The binder covered a mostly helical surface of a DUF1617 domain-containing protein from Actinomycetes. On one side, charged and polar side chains faced the binder's first helix. On the other, helices and a long loop presented aromatic and aliphatic side chains, mixed with acidic ones, to its second helix.

Target sequence: MRFLLPPRHLQPTLELLEAMPLAASASRARTKLVHLLKAAYARFAEDEYDLVVHYATCHDDGTPVVDSHGMFTLKDPDTAAEFHSHHDTLLNTRVEVAGATYEQHACDILDFLKSSTMELSGCQAEAYDALYDAITETVAGGQQHP

Starting binder, a 75-residue minibinder: NKSKKAKKALKELQELLRSMKRGSYPKLSKKRRKFYFALLRFLAKEYLKDDEELYEEFIKEVDEDEEEEEEEEEQ

Folding the sequences together gives this model.
């Protein structure tokens, strides 16, 4: 299974999925999806850390120096705009949620999303919409459906 | 206006901070989590630059949450 999701929706999606009451078979489909989402989030977190390491003053072991105010500093202060531009690009680039799973997985996810009676608002409602649309495209378009 | 933009940025920063507390963020070493708190402070310096009161409010939230996590792990 493979779909794209904005990074800002990863955490609220994990929260709403964990709160969703599901029958045992649907809960299995949720658990496998949660695993893929956590893997995508881990990759995003490493990319964000690597960006910081590229711009920040670092110790000899390559980890960023954090000052007495709990802040890192740039190796070159004139690169601040460049750092923020790259970070903004990272936040606004959809991440790949992908992995080996079973053939009906996307359909099972869509089914339990449609069946949910959860009342949603704010960031969780936006994340639900983003997930719903991404899974719908995966089911309908098929990334590699023969 | 500037106040509306800064309040939106504050909400986004607060949501990221909250995700670290819930453990939805990848399990990271104590050292790596310290860097993510530092990143939030660094972002707030830019995103809340036009509203010192909201900046100070967010920095205080980050400081308090980091202290709480350190205490919980020191058990």
């Amino acid at each position: 299974m493979r779909f794209l999701l904005p990074p800002r929706h990863l955490q609220p999606t994990l929260e709403l999925l964990e709160a969703m009451p599901l029958a045992a078979s649907a809960s299995r489909a949720r658990t496998k999806l949660v695993h893929l989402l956590k893997a995508a989030y881990a990759r995003f977190a490493e990319d964000e850390y690597d960006l910081v390491v590229h711009y920040a003053t670092c110790h000899d072991d390559g980890t960023p120096v954090v000052d007495s105010h709990g802040m890192f500093t740039l190796k070159d202060p004139d690169t601040a705009a460049e750092f923020h531009s790259h970070h903004d690009t990272l936040l606004n680039t959809r991440v790949e949620v992908a992995g080996a799973t079973y053939e009906q997985h996307a359909c099972d996810i869509l089914d339990f999303l449609k069946s949910s009676t959860m009342e949603l608002s704010g960031c969780q409602a936006e994340a639900y919409d983003a997930l719903y649309d991404a899974i719908t495209e995966t089911v309908a378009g098929g990334q590699q459906h023969p | 206006n500037k106040s509306k933009k800064a309040k939106k940025a504050l909400k986004e920063l607060q949501e990221l901070l909250r995700s670290m507390k819930r453990g939805s963020y990848p399990k990271l070493s104590k050292k790596r989590r310290k860097f993510y708190f530092a990143l939030l402070r660094f972002l707030a310096k830019e995103y809340l630059k036009d509203d010192e009161e909201l900046y100070e409010e967010f920095i205080k939230e980050v400081d308090e949450d980091e202290e709480e996590e350190e205490e919980e792990e020191e058990q």

At the start, binder F35, L39 and F42 on helix 2 lay against target residues including Y49, F72 and F83, while Y25 and P26 in the binder's connecting loop rested on target Y41. All structures and effects on binding here were computed rather than measured. Each variant was built on the best design so far, called the template, and compared with it.

## Variant 1: Y36->Q

With Y36->Q, the binder was predicted to grip the target more tightly than the starting design did. The tyrosine, on helix 2, had hydrogen bonded to the backbone of target A45, whereas glutamine bonded to target Y41. A slimmer, more flexible polar side chain may have been easier to fit against this target helix. This variant became the template.

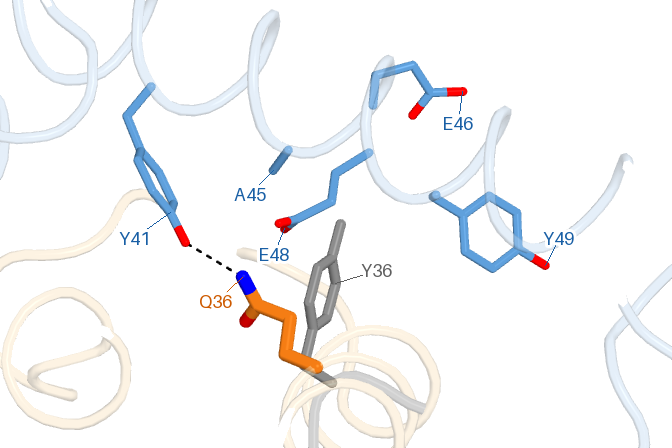
Y36->Q near target Y41, A45 and E48, with the old side chain in gray, the new one in orange and target residues in blue. The close-ups each come from a single predicted structure, whose polar contacts are dashed; the description keeps to bonds found in a majority of the models.

## Variant 2: L16->R

The computed effect of L16->R on binding was neutral. This helix 1 position traded a nonpolar contact with target L91 for a salt bridge to target E48. Meanwhile, binder P26, Q36 and L39 lost their contacts with target K38, Y41 and F83, respectively, so the gain and losses may have cancelled. The template was kept.

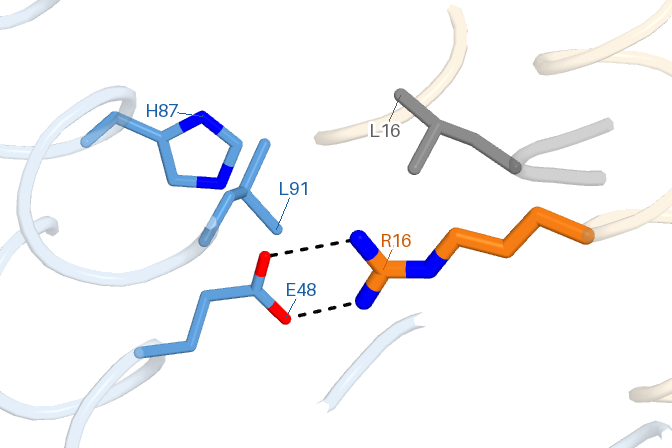
L16->R beside target E48, H87 and L91.

## Variant 3: F42->Y

When F42->Y was applied, binding was expected to weaken. Both rings sat on helix 2 against target F72, L74, F83 and H84. Elsewhere, binder A38 picked up target F72, and binder P26 came away from target K38 and Y41. Tyrosine adds only a hydroxyl, and burying that polar group among largely hydrophobic neighbors may have been costly. The template kept phenylalanine.

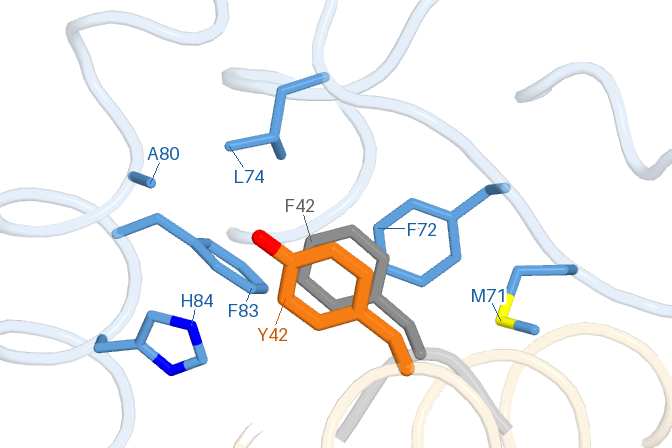
F42->Y among target F72, L74, F83 and H84.

## Variant 4: K21->R and Y47->N

Once K21->R and Y47->N were made, the predicted grip was looser than the template's. In the loop, K21 had no lasting partner, and arginine only grazed target Q11. On helix 2, Y47 had hydrogen bonded to target D88, while the shorter asparagine held nothing steadily. That lost bond was a plausible cause, but neither mutation was tested alone. Both were dropped.

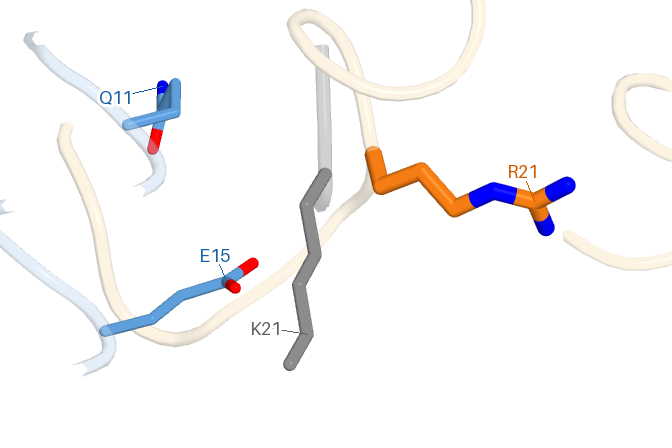
K21->R near target Q11 and E15.

## Variant 5: M20->L

M20->L had a neutral effect on modelled binding. The helix 1 methionine made no consistent contact with the target, and leucine merely brushed target Y41. Exchanging similar hydrophobic residues at the margin of the interface apparently mattered little, and the template stayed as it was.

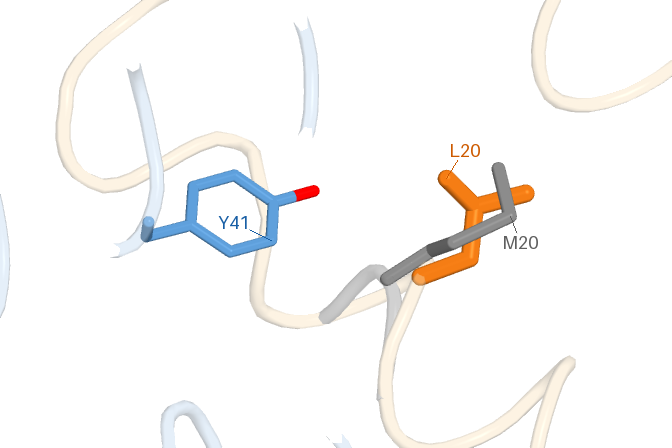
M20->L beside target Y41.

## Variant 6: A38->V and F42->Y

With A38->V and F42->Y applied, the interaction was predicted to weaken. On helix 2, alanine had touched only target V66, while the larger valine also reached target G70, M71 and F72. Y42 kept the phenylalanine's neighbors, and binder L28 gained target A42. However, binder L39 lost target F83, and binder R41 lost its hydrogen bond to the backbone of target G70. The extra packing did not rescue a design carrying the tyrosine, and neither mutation was kept.

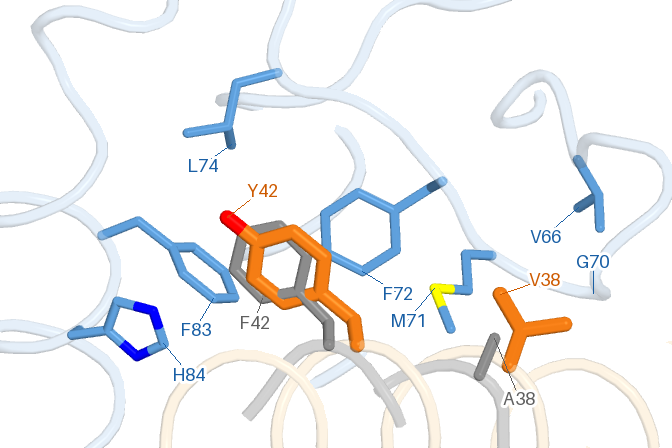
A38->V and F42->Y with target V66, G70, M71, F72 and F83.

## Variant 7: L16->R and F42->Y

Carrying L16->R and F42->Y, the binder was expected to hold the target more loosely than the template did. R16 again swapped target L91 for a salt bridge with target E48, and Y42 stayed in the same pocket. Binder P26 lost target Y41, and binder L39 lost target F83. Since the arginine alone had been neutral and the tyrosine alone harmful, the tyrosine was the likelier cause. The template was unchanged.

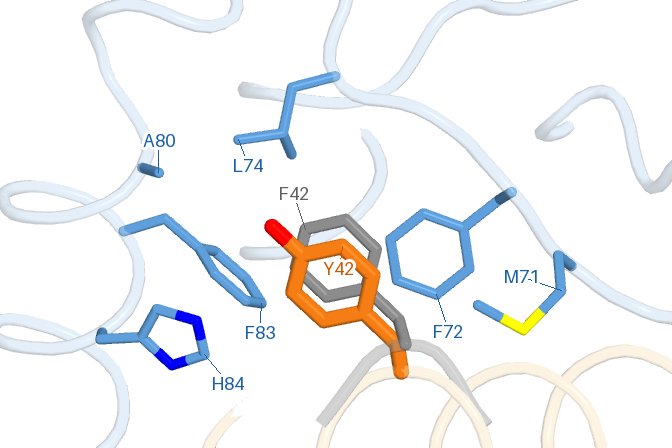
F42->Y against target M71, F72, L74, F83 and H84.

## Variant 8: L39->I

The predicted effect of L39->I on binding was detrimental. Leucine, on helix 2, had lain against target E48, F72 and F83. Isoleucine gave up F72 and reached target V52 and H87 instead. Its binder neighbors adjusted too: R32, Q36 and A38 gained contacts, but R41 lost its bond to target G70 and L43 lost target H87. Moving the side chain's branch closer to the backbone may have changed how the helix seated, even at equal size. Leucine stayed.

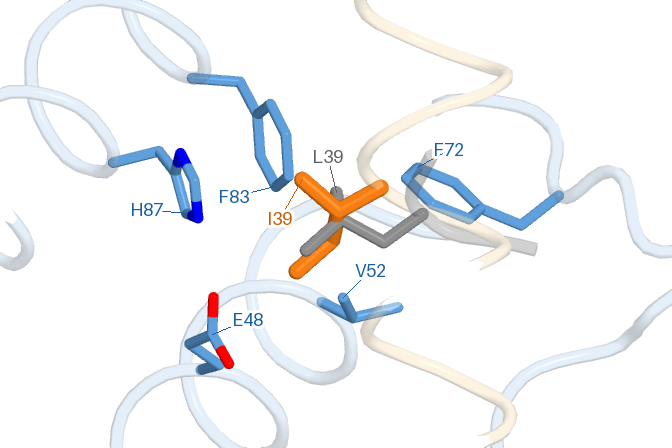
L39->I among target E48, V52, F72, F83 and H87.

## Variant 9: E15->Q and L16->R

When E15->Q and L16->R were applied, binding was predicted to strengthen. Binder E15 had lacked a stable partner, whereas glutamine settled against target P12. R16 replaced the leucine's contact on target L91 with a salt bridge to target E48 and a hydrogen bond to target Y41. Along helix 1, binder E12 gained a salt bridge to target R8 and binder S19 a hydrogen bond to target Q11, although binder Q36 lost target Y41 and binder L39 lost target F83.

L16->R alone had been neutral on the same template, so the glutamine mattered, either by itself or together with the arginine. Removing a negative charge near the target's own E15 may have let helix 1 sit better. This variant became the template.

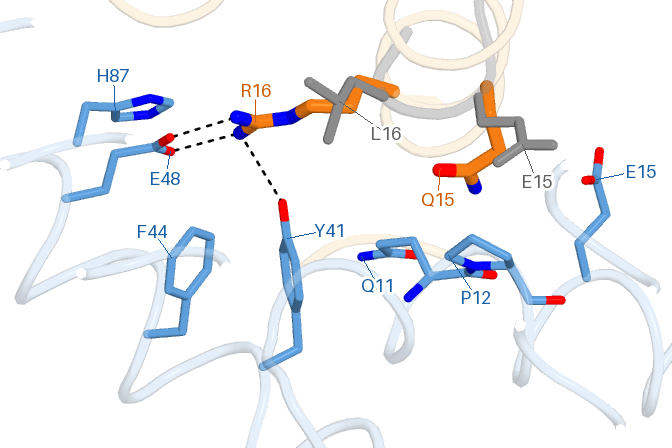
E15->Q and L16->R near target P12, E15, Y41 and E48, with the old binder laid onto the new pose.

## Variant 10: M20->L and F42->Y

Once M20->L and F42->Y were made, the modelled grip was far looser than the new template's. Neither side chain at position 20 engaged the target consistently. Y42 gained a hydrogen bond to target H84 but lost the phenylalanine's contact with target L74, and binder R16 lost its bond to target Y41. A new polar bond apparently did not compensate for what was disturbed. Both mutations were discarded.

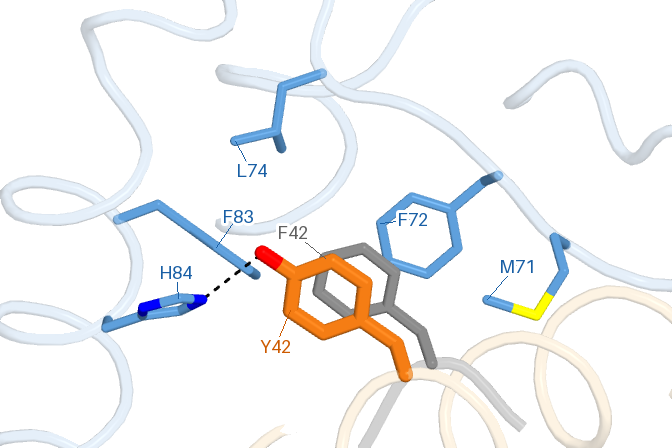
F42->Y beside target F72, L74, F83 and H84.

## Variant 11: Q15->D and L39->T

The effect of Q15->D with L39->T on predicted binding was strongly detrimental. Aspartate left target P12 and only skimmed target C123, while threonine kept target E48 but lost target F72. The hydrogen bonds from binder R16 to target Y41 and from binder S19 to target Q11 also disappeared. Restoring an acid at 15 and putting a small polar residue at 39 could both have hurt, though their shares could not be separated. Neither was kept.

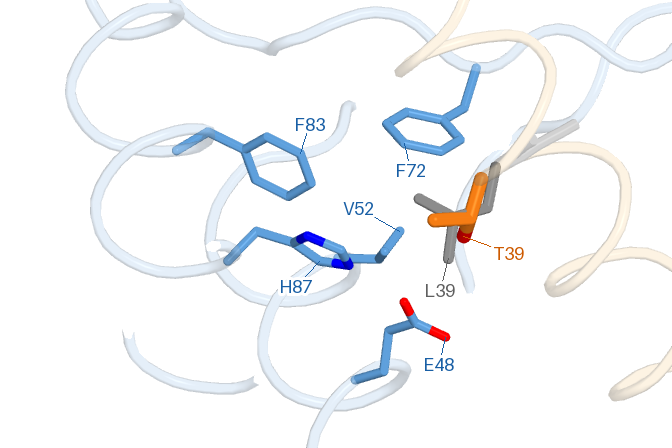
L39->T with target E48, V52, F72 and F83.

## Variant 12: G23->F and F42->Y

With G23->F and F42->Y applied, the interaction was expected to weaken greatly. The loop glycine had scarcely reached target E18 and K38, while phenylalanine lay against both, plus target L14 and E15. Y42 again traded target L74 for a hydrogen bond to target H84. On helix 1, binder E12, R16 and S19 lost their polar links to target R8, Y41 and Q11, so the added loop packing came with losses elsewhere. The template was retained.

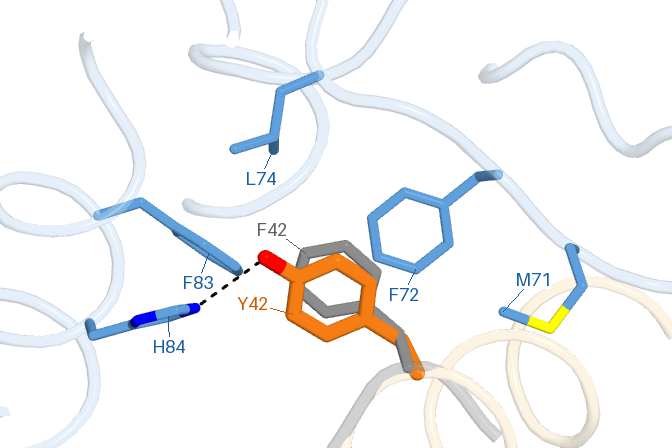
F42->Y near target M71, F72, L74, F83 and H84.

## Variant 13: S24->H

After S24->H, the binder was predicted to grip about as tightly as the template. The loop serine had only brushed target Q11 and L14. Histidine nestled against those and target E15 and E18, hydrogen bonding to Q11 and E18. Binder R22, Y25 and P26 gained contacts too, but binder R16 and S19 lost their hydrogen bonds. The loop's gains may have been offset on helix 1, and the mutation was not carried forward.

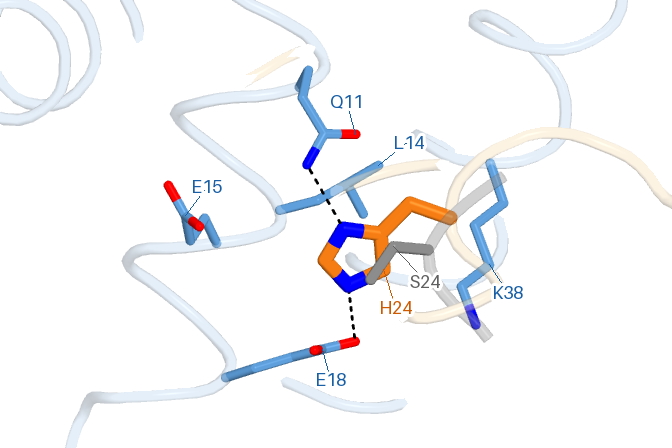
S24->H among target Q11, L14, E15 and E18.

## Variant 14: G23->F and K27->A

The computed effect of G23->F with K27->A on binding was severely detrimental. In place of the glycine's faint contacts, F23 lay against target L10, Q11, L14 and Y41. Binder Y25 lost target Y41, and binder E12 lost its salt bridge to target R8. Loop position 27 had no regular partner before or after, so its contacts did not explain any part it played. Both mutations were dropped.

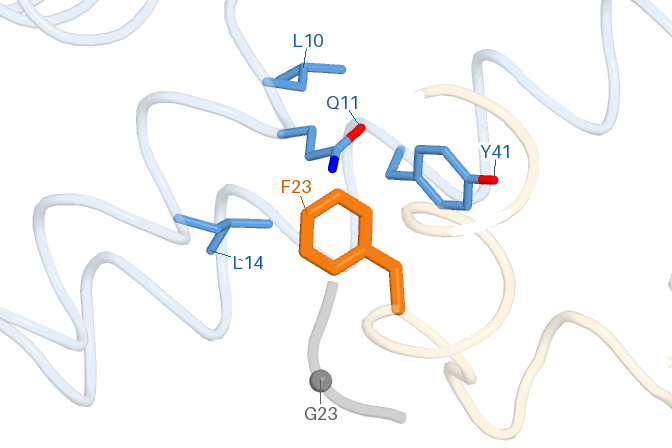
G23->F near target L10, Q11, L14 and Y41, with the old binder laid onto the new pose.

## Variant 15: G23->F

When G23->F was applied alone, binding was predicted to weaken. The ring rested on target L14, replacing the glycine's light touch on target E18 and K38. Binder Y25 gained target K38, while binder R16 lost its bond to target Y41. The phenylalanine had different partners in each variant carrying it, which suggested that no well-matched pocket awaited it. The template kept glycine.

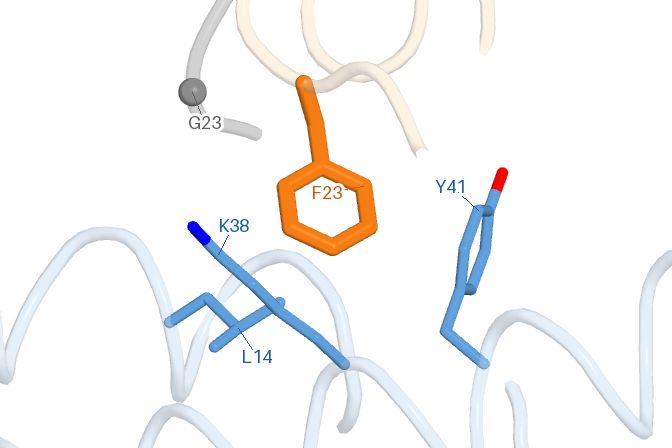
G23->F with target L14, K38 and Y41, the old binder superimposed on the new pose.

## Variant 16: G23->A

With G23->A, the expected grip was looser than the template's. Alanine made no persistent contact where glycine had made only faint ones, and nothing changed elsewhere, so the contacts did not explain the result. Because both small and large replacements hurt, the loop may have needed a backbone conformation that glycine adopts most easily. Glycine stayed.

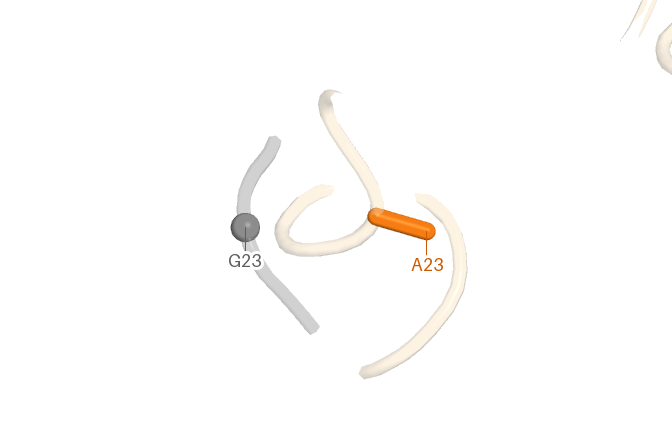
G23->A, with the old binder laid onto the new pose and no target residue close enough to draw.

## Variant 17: E12->D and Q15->R

The modelled effect of E12->D with Q15->R on binding was unfavorable. Binder E12 had formed a salt bridge with target R8 and leaned on target C123, despite the like charge of target E126 nearby. The shorter aspartate only grazed C123. R15 kept the contact with target P12 and added a salt bridge to target E15. Lost reach at position 12 was a plausible cause, but neither mutation was isolated, and neither was kept.

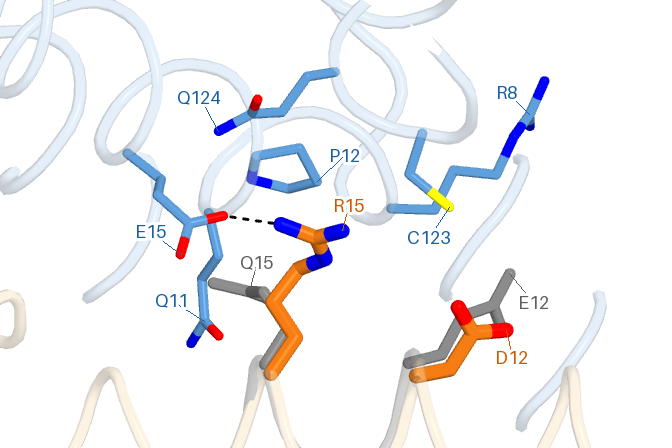
E12->D and Q15->R near target R8, P12, E15 and C123.

## The best design and what the predictions favored

Variant 9 was best overall. It carried E15->Q, L16->R and Y36->Q, had a confidently modelled interface, and was predicted to bind far better than the start.

Final sequence: NKSKKAKKALKELQQRLRSMKRGSYPKLSKKRRKFQFALLRFLAKEYLKDDEELYEEFIKEVDEDEEEEEEEEEQ

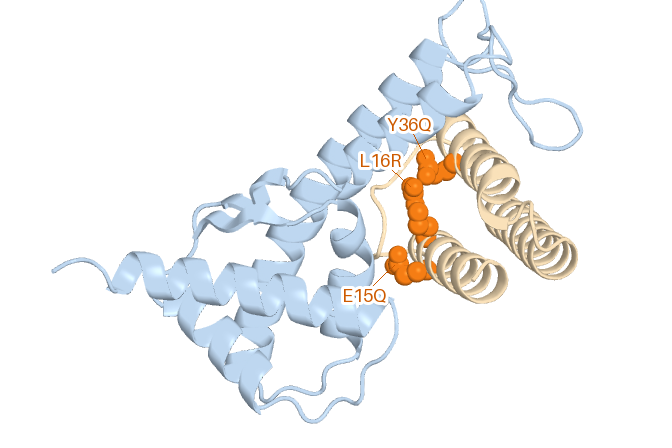
The final complex, with the target in pale blue, the binder in pale orange and side chains that differ from the start as orange spheres.

The predictions favored a hydrophobic face on binder helix 2: F35 against target Y49, V52 and P64, L39 against target E48 and F72, and F42 among target F72, L74, F83 and H84. Basic binder residues flanked it, with K31 and R32 pairing with target D61 and E46, and R41 bonding to the backbone of target G70. Those residues and F35 were never varied. Glutamine was preferred to tyrosine at 36, although its bond to target Y41 did not survive into the final design.

On helix 1, the favored combination was neutral glutamine at 15 with arginine at 16 reaching target E48 and Y41, supported by binder E12 and S19 engaging target R8 and Q11. The changes to avoid were tyrosine at 42, beta-branched residues at 39, replacing the loop glycine at 23, and probably an acid at 15. Extra contacts from the binder's loop brought no predicted benefit when helix 1 lost its polar bonds along the way.